# Designing an antibody Fv against a DUF971 protein

The target is a DUF971 domain-containing protein from Chloroflexota.

Target sequence: MTTDQKQTPLDIAIDLKQSEVRIKWQDGHTSVYALDFLRKNCPCALCEEERKKAEATPMYVMSPDLANALGELDPSRPAEKVGQYALQFFWTDGHRSGIYTYAYLRQLG

Starting Fv, numbered sequentially along each chain: VH: EVQLVQSGAEVKKPGSSVKVSCKASGYDITSYDMHWVRQAPGQSLEWIGYIDPLYGTTDYNQKFKNRATLTVDNPTNTAYMELSSLRSEDTAFYYCVNREGLLFYWGQGTLVTVSS VL: DIQLTQSPSTLSASVGDRVTITCRASESISGKKLSYLTWFQQKPGKAPKLLMYAASNLGSGVPSRFSGSGSGTEFTLTISSLQPDDFATYYCQQHYSLPWSFGQGTKVEVK

Modelled complex:
Amino acid sequence: MTTDQKQTPLDIAIDLKQSEVRIKWQDGHTSVYALDFLRKNCPCALCEEERKKAEATPMYVMSPDLANALGELDPSRPAEKVGQYALQFFWTDGHRSGIYTYAYLRQLG
Amino acid sequence: EVQLVQSGAEVKKPGSSVKVSCKASGYDITSYDMHWVRQAPGQSLEWIGYIDPLYGTTDYNQKFKNRATLTVDNPTNTAYMELSSLRSEDTAFYYCVNREGLLFYWGQGTLVTVSS
Amino acid sequence: DIQLTQSPSTLSASVGDRVTITCRASESISGKKLSYLTWFQQKPGKAPKLLMYAASNLGSGVPSRFSGSGSGTEFTLTISSLQPDDFATYYCQQHYSLPWSFGQGTKVEVK
């Protein structure tokens, strides 16, 4: 199984009732992501900087917006594909700037 | 401060078209979806559709799908709603609505009057 | 499509009164964590103004005499002590699904 097959989704399911995203990959692996986990791991620049501050400074307190972020997707428009390479999630807190590449999603689990 | 300033009132004849503008200030229009809603005089509100200004993605209330067109001009931070084949029943206040997650910011409204 | 029904359609009240408006949805508009029900206040000749979001959260600058409750299909807006500025029409709105739906409105007027 090539790296390309490990990062190629065959099926993507967004389960709002179970609060999770499931991806079946071409290599046979299945990833299951809690929505809270995906929100906390948003790859956008702002969220990445917040995580770096938390790692580098034990007493760092996350911004109130990020600390209070809900792991709930907009039920009227939960996600969309970006080209053939990523997903964009639309969070109920208005956050939508994260582009989750399939490589990144596979890295996460 | 988020502000949405809409174009002025219009009087139109049946069968014509109208294009209402909505200029955003205080934020980049590409950050959030722009919705359009109308309100006939003395009545409740009715959703027309939305546009995602970043990608140009649209969805329309089925009632308006073949008559409404939502567009954006990102350099001017302005959204547009065009309604064609106007009828007297289209007389209403037309509002742009910026939706930021759970929050809703309304333009001041544009009265469009359709009469012979 | 989801229908919203408000009651009452018109309410006569005096300054200082406790006012209660209800909104009923034809199907649930609640997710796991949130209810997708918004309340707007509208005065004649003005655009709607955000009053409550997610059923129970005050909009920015909204006085604490306003409160909201409910989940699923039943929602309530309460004004604990009506003030002169509160005579207006109130709408509930769902954004759980597209198309958005709005209640028919509740006009709160001077007794």
């Amino acid at each position: 199984m090539t790296t390309d097959q490990k990062q190629t989704p065959l099926d993507i399911a967004i389960d709002l009732k179970q609060s999770e995203v499931r991806i079946k990959w071409q290599d046979g692996h299945t990833s299951v992501y809690a929505l809270d986990f995906l929100r906390k791991n948003c790859p956008c620049a702002l969220c990445e900087e917040e995580r770096k501050k938390a790692e580098a400074t034990p007493m760092y307190v996350m911004s109130p917006d990020l600390a209070n972020a809900l792991g709930e997707l907009d039920p009227s428009r939960p996600a969309e594909k970006v080209g053939q390479y990523a997903l964009q999630f639309f969070w109920t807190d208005g956050h939508r700037s994260g582009i989750y590449t399939y490589a990144y999603l596979r890295q996460l689990g | 401060e988020v502000q949405l300033v809409q174009s002025g009132a219009e009087v139109k004849k049946p069968g014509s078209s109208v294009k209402v503008s909505c200029k955003a200030s205080g934020y980049d229009i590409t950050s959030y979806d722009m919705h359009w809603v109308r309100q006939a005089p003395g009545q409740s509100l009715e959703w027309i559709g939305y546009i995602d200004p970043l990608y140009g993605t649209t969805d329309y209330n089925q009632k308006f799908k073949n008559r409404a067109t939502l567009t954006v001009d990102n350099p001017t931070n302005t959204a547009y709603m065009e309604l064609s084949s106007l009828r007297s029943e289209d007389t209403a206040f037309y509002y742009c609505v910026n939706r930021e997650g759970l929050l809703f910011y309304w333009g001041q409204g544009t009265l469009v009057t359709v009469s012979s | 499509d989801i229908q919203l029904t408000q009651s009452p359609s018109t309410l006569s009240a005096s300054v200082g009164d406790r006012v209660t408006i209800t909104c009923r949805a034809s199907e649930s508009i609640s997710g796991k964590k949130l209810s997708y029900l918004t309340w707007f206040q509208q005065k004649p000749g003005k655009a709607p103004k955000l009053l409550m979001y997610a059923a129970s959260n005050l909009g920015s600058g909204v006085p604490s005499r306003f409160s909201g409750s409910g989940s699923g299909t039943e929602f309530t807006l309460t004004i604990s002590s009506l003030q002169p500025d509160d005579f207006a029409t109130y709408y509930c709105q769902q954004h759980y699904s597209l198309p958005w739906s709005f209640g028919q409105g509740t006009k709160v007027e001077v007794k």

Every structure and outcome here is a computed prediction rather than a measurement.

## Contacts across both chains

Problem: Is the mutant with heavy-chain Asp52Ala and light-chain Tyr36Ser/Tyr96Arg worth pursuing for predicted binding?

Solution: No, it is predicted to bind far worse than the starting design, our baseline until a mutant improves on it. In the baseline, heavy-chain Asp52 forms salt bridges with target Arg77 and Arg96, light-chain Tyr36 hydrogen-bonds to target Glu72, and both tyrosines rest against target Pro75. The mutant cannot be placed reliably on the target, and any of the changes could be responsible.

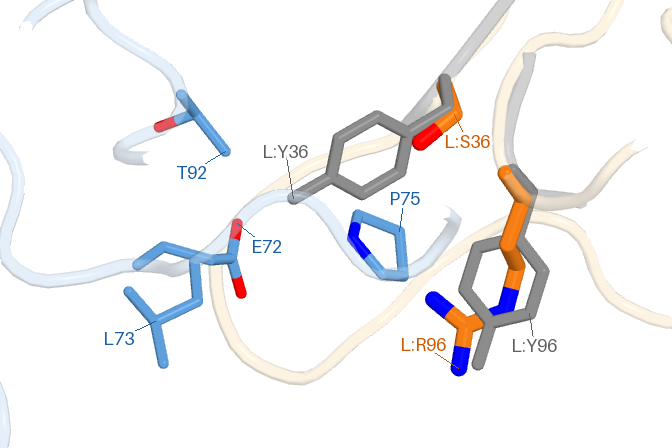
Light-chain Tyr36Ser/Tyr96Arg is laid onto the baseline pose near target Glu72, Pro75 and Thr92, with old side chains gray, new ones orange and target residues blue. Throughout, dashed lines are the polar contacts of just the one model drawn; the description keeps to bonds found in a majority of the models.

Problem: Is heavy-chain Leu102Phe with light-chain Gly31Trp/Leu34Asp expected to increase affinity?

Solution: No; a large decrease is expected. Light-chain Leu34 lies against target Leu70, Glu72 and Thr92, while the other two positions only graze the target. Aspartate may be repelled by Glu72, and the new rings may not fit, but without a dependable pose these remain guesses.

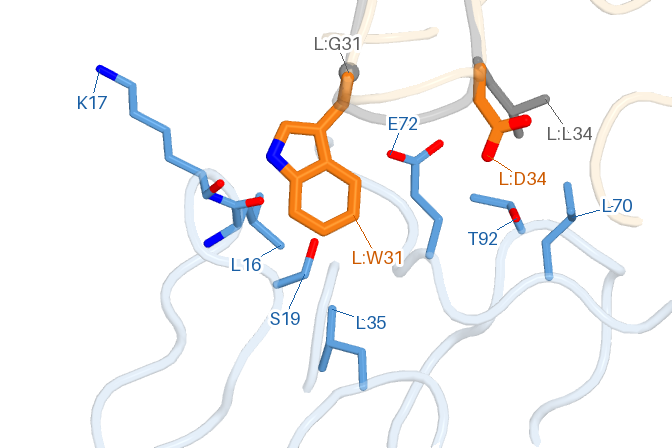
Light-chain Gly31Trp/Leu34Asp is overlaid on the baseline pose beside target Leu16, Leu70, Glu72 and Thr92.

Problem: Is heavy-chain Ser31Gln/Gly101Tyr with light-chain Leu98Thr likely to strengthen modelled binding?

Solution: No, it is predicted to weaken it greatly. All three original residues touch the target only lightly, heavy-chain Gly101 beside target Thr92, Asp93 and Gly94. No convincing complex emerges, perhaps because tyrosine needs room that glycine does not.

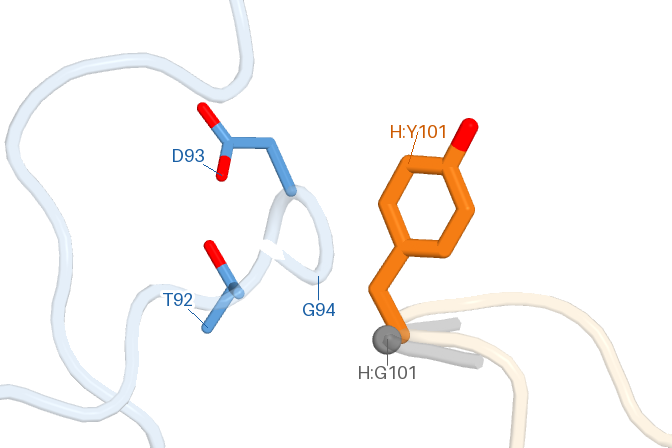
Heavy-chain Gly101Tyr is shown with target Thr92, Asp93 and Gly94.

## The heavy-chain loops near target Gly94

Problem: Is predicted binding impaired by heavy-chain Tyr32Gln?

Solution: No, it is roughly preserved in the prediction, and the baseline stays. Tyrosine leans on target Gly94, whereas glutamine hydrogen-bonds to that residue's backbone. One contact seems to compensate for the other.

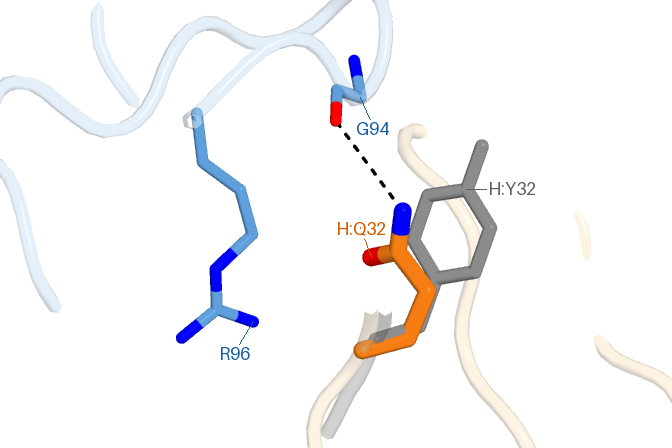
Heavy-chain Tyr32Gln appears beside target Gly94 and Arg96.

Problem: Is heavy-chain Gly101Gln worth pursuing for predicted binding?

Solution: No, computed binding is far worse. Glycine's faint contact with the target loop from Thr92 to Gly94 gives way to a complex too uncertain to interpret. Because this change stands alone, it shows that a lightly contacting position can matter, probably through limited space or the backbone flexibility of glycine.

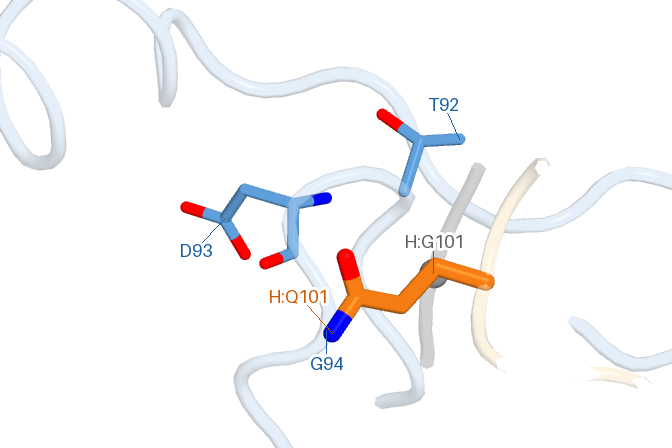
Heavy-chain Gly101Gln is drawn with target Thr92, Asp93 and Gly94.

Problem: Is heavy-chain Tyr32Gly/Asp33Gly/Asp52Ser expected to increase affinity?

Solution: No; a steep drop is expected. Both aspartates pair with target Arg77 and Arg96 in the baseline, and Tyr32 covers target Gly94. The mutant has no trustworthy pose. Losing the negative charges is a plausible cause, although the new glycines could also loosen the loop.

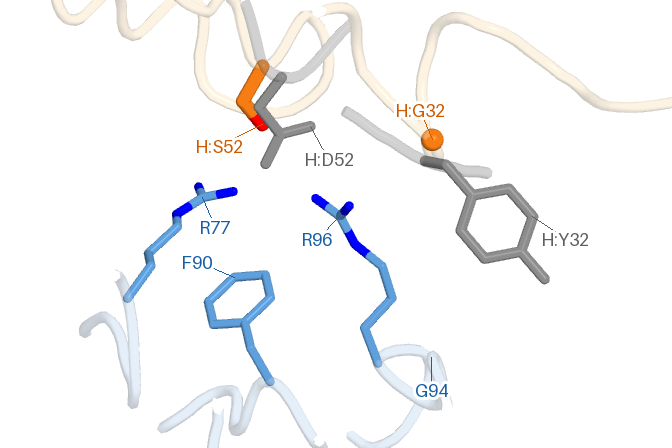
Heavy-chain Tyr32Gly/Asp52Ser is superimposed on the baseline pose near target Arg77, Gly94 and Arg96.

## The light-chain loop along target Glu72

Problem: Is light-chain Lys32Asn likely to strengthen modelled binding?

Solution: No, it is predicted to be about neutral, so lysine stays. Asparagine keeps the backbone hydrogen bond to target Glu72 and adds bonds to target Ser19 and the backbone of Leu16 and Lys17. Meanwhile, light-chain Leu34 loses contact with target Leu70. That loss, or the cost of stripping water from polar groups, may cancel the gain.

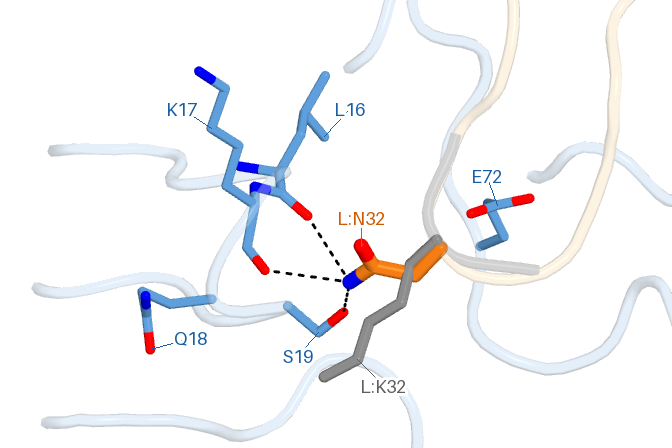
Light-chain Lys32Asn is shown among target Leu16, Lys17, Ser19 and Glu72.

Problem: Is predicted binding impaired by heavy-chain Asp33Asn with light-chain Leu34Tyr/Tyr36Phe?

Solution: Yes, severe impairment is predicted. Asparagine removes a charge that pairs with target Arg77 and Arg96, phenylalanine lacks the hydroxyl for bonding to target Glu72, and tyrosine adds bulk where leucine meets target Leu70. With no reliable pose, these effects cannot be separated.

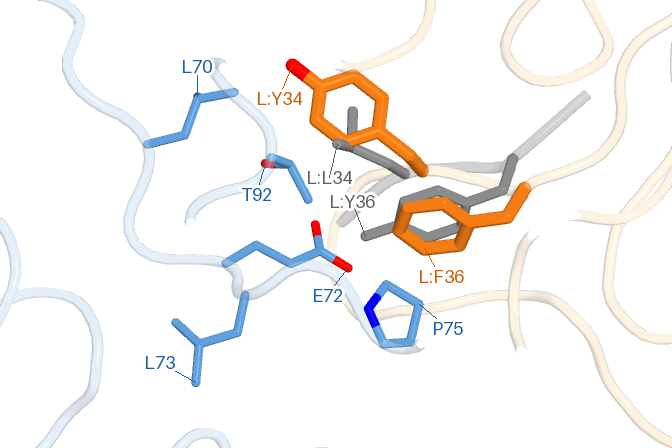
Light-chain Leu34Tyr/Tyr36Phe appears with target Leu70, Glu72, Pro75 and Thr92.

## Around target Asp74, Arg77 and Thr92

Problem: Is heavy-chain Ser31Thr/Asp33Glu/Tyr50Lys worth pursuing for predicted binding?

Solution: No, it is predicted to bind worse. Heavy-chain Thr31 gains a backbone hydrogen bond to target Arg96, but Glu33 loses the salt bridge to that arginine. It still pairs with target Arg77, while approaching the like-charged Asp74. Heavy-chain Lys50 replaces a ring against Arg77 with a nearby positive charge. Either repulsion could contribute.

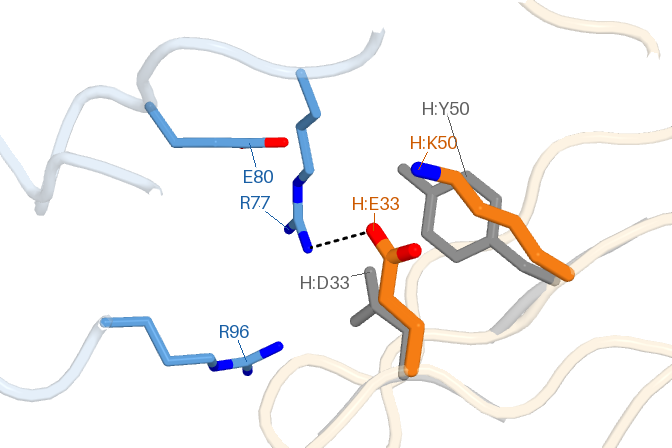
Heavy-chain Asp33Glu/Tyr50Lys is drawn beside target Arg77, Glu80 and Arg96.

Problem: Is heavy-chain Arg99Lys expected to increase affinity?

Solution: Yes, an increase is expected, and this mutant becomes the baseline. Both side chains form a salt bridge with target Asp74, so the contacts do not explain the gain. Lysine's smaller charged group may simply fit more easily.

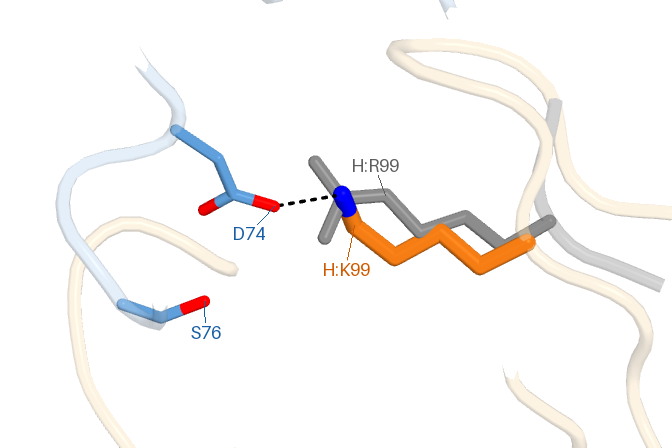
Heavy-chain Arg99Lys is shown with target Asp74 and Ser76.

Problem: Is heavy-chain Lys99Arg with light-chain Lys33Tyr/Trp100Leu likely to strengthen modelled binding?

Solution: No, weaker binding is predicted. Light-chain Tyr33 trades lysine's hydrogen bond to the target Leu70 backbone for one to target Asp36, and light-chain position 100 has no stable target contact either way. Heavy-chain Tyr55 engages target Gln88, but contacts elsewhere with target Gly94, Arg77 and Glu72 disappear. Undoing the favorable heavy-chain Lys99 probably accounts for some of the decline.

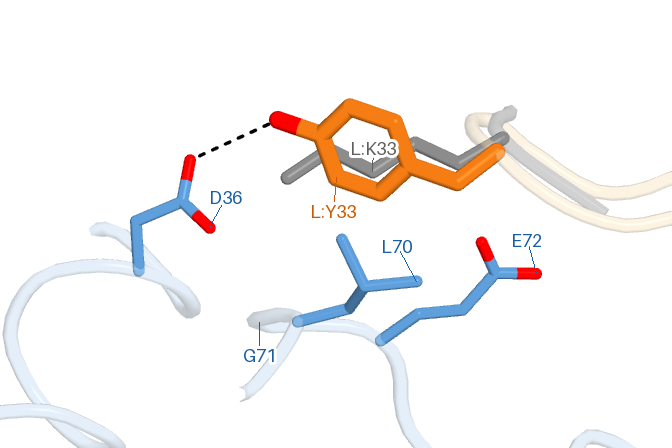
Light-chain Lys33Tyr appears beside target Asp36, Leu70, Gly71 and Glu72.

Problem: Is predicted binding impaired by heavy-chain Gly101Thr?

Solution: Yes, it is impaired in the prediction. Threonine presses against target Thr92 and Gly94, which glycine only brushes. However, heavy-chain Tyr32 loses its contact with Gly94, and light-chain Lys32 its backbone bond to target Glu72. As with glutamine and tyrosine, a side chain here may disturb how the Fv sits.

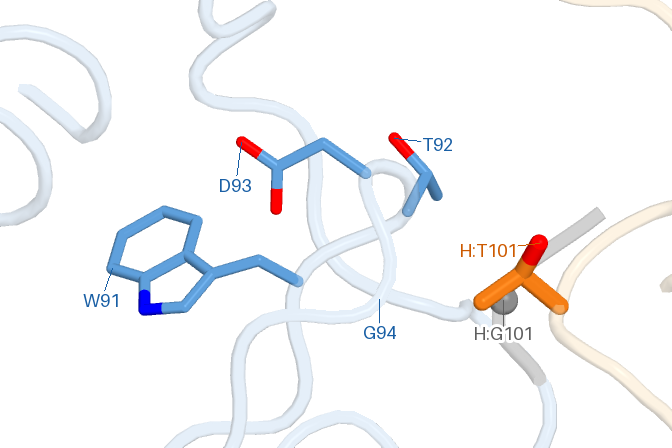
Heavy-chain Gly101Thr is drawn with target Trp91, Thr92, Asp93 and Gly94.

## The light-chain loops and heavy-chain CDR2

Problem: Is heavy-chain Tyr55Lys with light-chain Gly31Leu/Leu34His worth pursuing for predicted binding?

Solution: Yes, it is predicted to bind better, and all three changes enter the baseline. Heavy-chain Lys55 turns a glancing contact into a salt bridge with target Glu80 and a hydrogen bond to Gln88, despite lying near target Arg77. Light-chain Leu31 nestles against target Leu16, Glu72 and Pro75, where glycine hardly reached. Light-chain His34 exchanges packing against target Leu70 and Glu72 for an added hydrogen bond to Glu72, and light-chain Tyr36 gains one to target Thr92. No single change can take the credit.

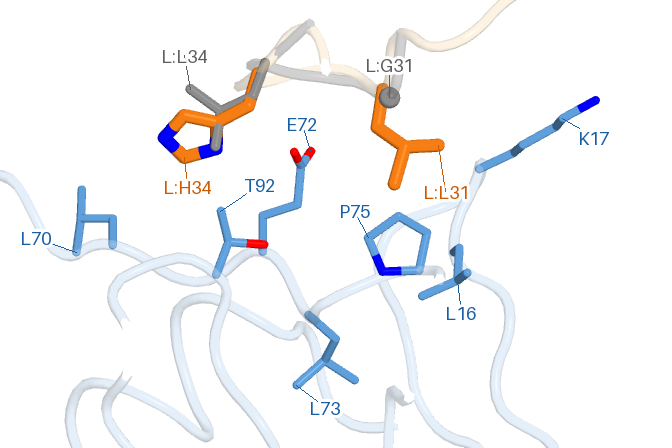
Light-chain Gly31Leu/Leu34His is shown among target Leu16, Leu70, Glu72, Pro75 and Thr92.

Problem: Is heavy-chain Tyr50Arg with light-chain Lys33Tyr/Gly59Ala expected to increase affinity?

Solution: Yes, an increase is expected, and all three are carried forward. Light-chain Tyr33 lies along target Leu70, Gly71 and Glu72 as lysine did, and both touches and hydrogen-bonds to target Asp36. The salt bridge to Asp36 passes to light-chain Lys32. The earlier Lys33Tyr mutant gained no such bridge, so context may matter. Heavy-chain Arg50 stays against target Arg77 but loses a hydrogen bond and brings a like charge, while light-chain Ala59 makes no lasting contact. Neither offers an obvious reason for improvement.

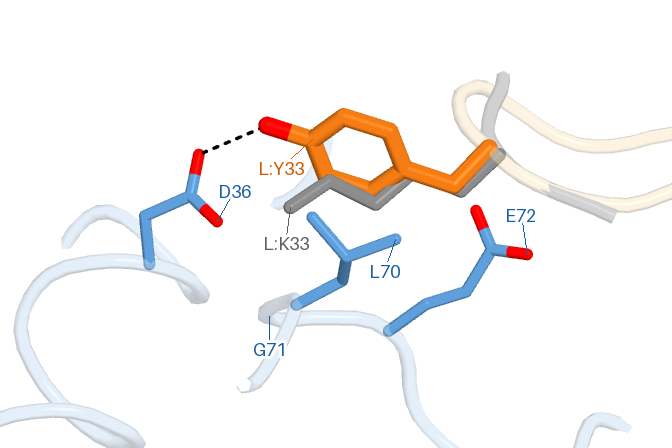
Light-chain Lys33Tyr is drawn with target Asp36, Leu70, Gly71 and Glu72.

Problem: Is heavy-chain Lys55Leu with light-chain Ser30Gly/Tyr96Leu likely to strengthen modelled binding?

Solution: No, it is predicted to weaken it. Heavy-chain Leu55 touches target Glu80 but cannot keep the salt bridge or the bond to target Gln88. Light-chain Gly30 gives up a faint contact with target Lys17, while light-chain Leu96 retains tyrosine's contacts. Light-chain His34 and Tyr36 also lose hydrogen bonds, so reduced polar pairing may be the cause.

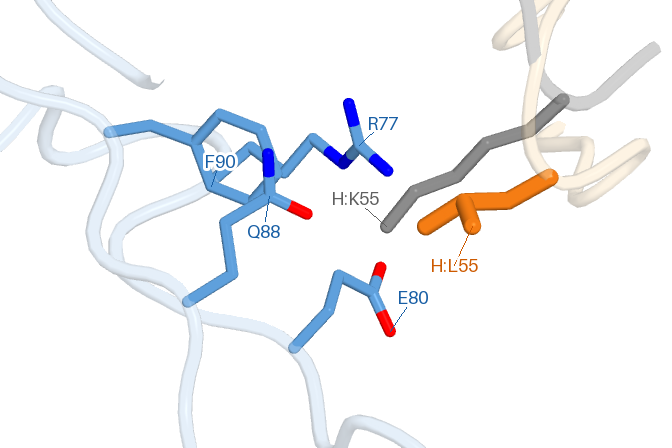
Heavy-chain Lys55Leu appears with target Arg77, Glu80, Gln88 and Phe90.

Problem: Is predicted binding impaired by heavy-chain Arg50Tyr with light-chain His34Leu/Ala59Gly?

Solution: Yes, a large loss is predicted. Heavy-chain Tyr50 recovers its hydrogen bond to target Arg77, and heavy-chain Asp52 its bridge to target Arg96. Yet light-chain Leu34 lacks histidine's side-chain bond to target Glu72, light-chain Tyr33 loses packing against target Asp36 and Gly71, and heavy-chain Leu102 loses it against target Thr92. These starting residues apparently suit the altered interface poorly as a group.

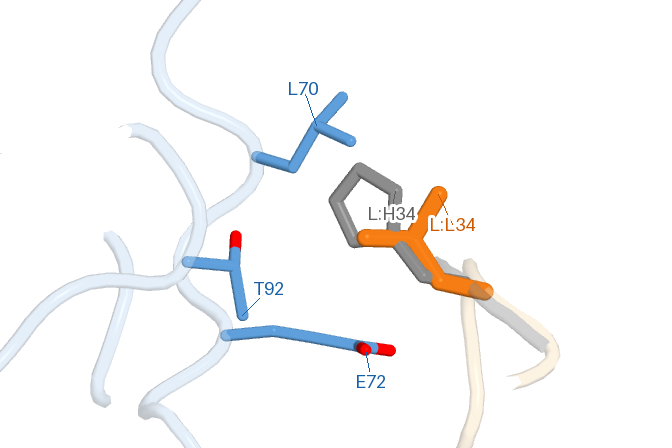
Light-chain His34Leu is shown beside target Leu70, Glu72 and Thr92.

Problem: Is light-chain Tyr96Leu alone worth pursuing for predicted binding?

Solution: No, computed binding is worse. Leucine still rests on target Pro75 and keeps the backbone bond with Ser76. The losses occur elsewhere: heavy-chain Tyr32 and Leu102 no longer sit snugly on target Gly94 and Thr92, and light-chain His34 loses a bond to target Glu72. The ring may help orient the whole Fv.

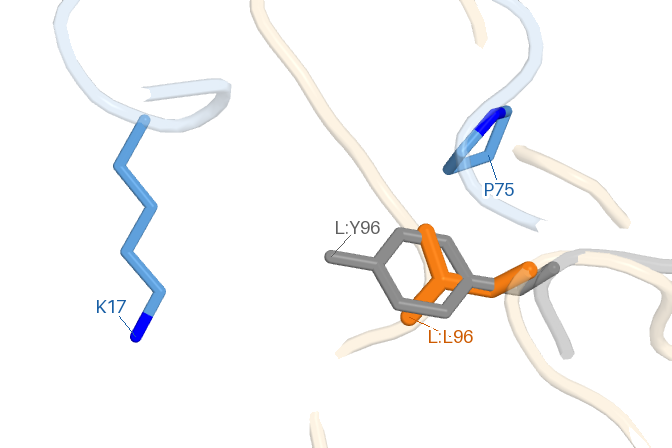
Light-chain Tyr96Leu is drawn with target Lys17 and Pro75.

Problem: Is heavy-chain Asp33Ile/Arg50Tyr with light-chain Leu31Gly expected to increase affinity?

Solution: No; a large decrease is expected. Isoleucine forfeits the salt bridges to target Arg77 and Arg96, and glycine gives up the packing against target Leu16, Glu72 and Pro75. Heavy-chain Tyr50 bonds to Arg77 again, and heavy-chain Thr30, Ser31 and Asp52 pick up Arg96, but these gains seem insufficient.

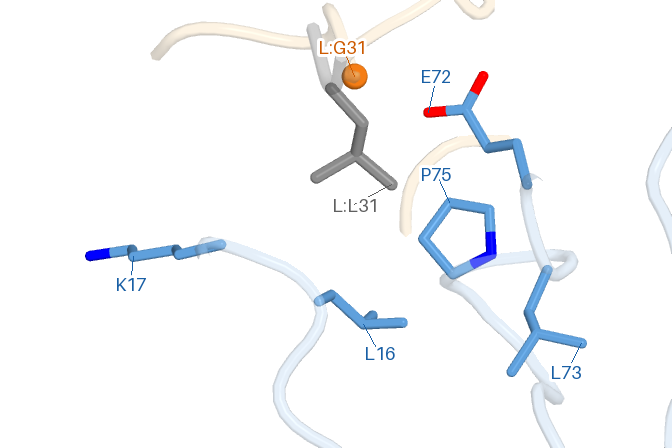
Light-chain Leu31Gly appears among target Leu16, Glu72 and Pro75.

## The whole interface

The best design carries heavy-chain Tyr50Arg/Tyr55Lys/Arg99Lys and light-chain Gly31Leu/Lys33Tyr/Leu34His/Gly59Ala. It is predicted to bind far better than the start, with a confidently modelled interface.

Final sequence: VH: EVQLVQSGAEVKKPGSSVKVSCKASGYDITSYDMHWVRQAPGQSLEWIGRIDPLKGTTDYNQKFKNRATLTVDNPTNTAYMELSSLRSEDTAFYYCVNKEGLLFYWGQGTLVTVSS VL: DIQLTQSPSTLSASVGDRVTITCRASESISLKYHSYLTWFQQKPGKAPKLLMYAASNLASGVPSRFSGSGSGTEFTLTISSLQPDDFATYYCQQHYSLPWSFGQGTKVEVK

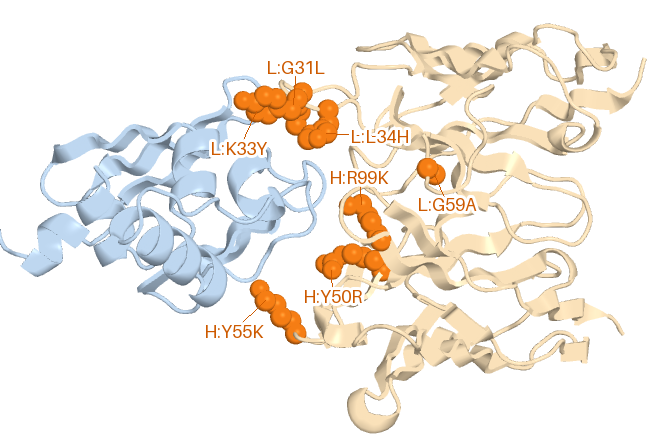
The final complex shows the target in pale blue and the binder in pale orange, with side chains that differ from the start as orange spheres.

On the light chain, the predictions favor a loop that surrounds target Glu72 with packing and hydrogen bonds: hydrophobic Leu31, backbone bonds from positions 32 to 34, and the polar rings of His34 and Tyr36. Light-chain Lys32 and Tyr33 supply a positive charge and a hydroxyl for target Asp36. Against target Pro75, light-chain position 96 does better with tyrosine than leucine.

On the heavy chain, they favor aspartates at 33 and 52 facing the target's Arg77 and Arg96 patch, lysine at 55 for target Glu80 and Gln88, and lysine at 99 for target Asp74. Only Lys99 is shown to help alone; the other retained changes, including Arg50, are supported only in combination. Heavy-chain position 32 accepts tyrosine or glutamine.

The predictions argue against enlarging heavy-chain Gly101, stripping away those aspartates, or thinning the contacts around target Glu72. They also caution against judging a change by its new contacts alone, since a local gain can come with losses across the interface.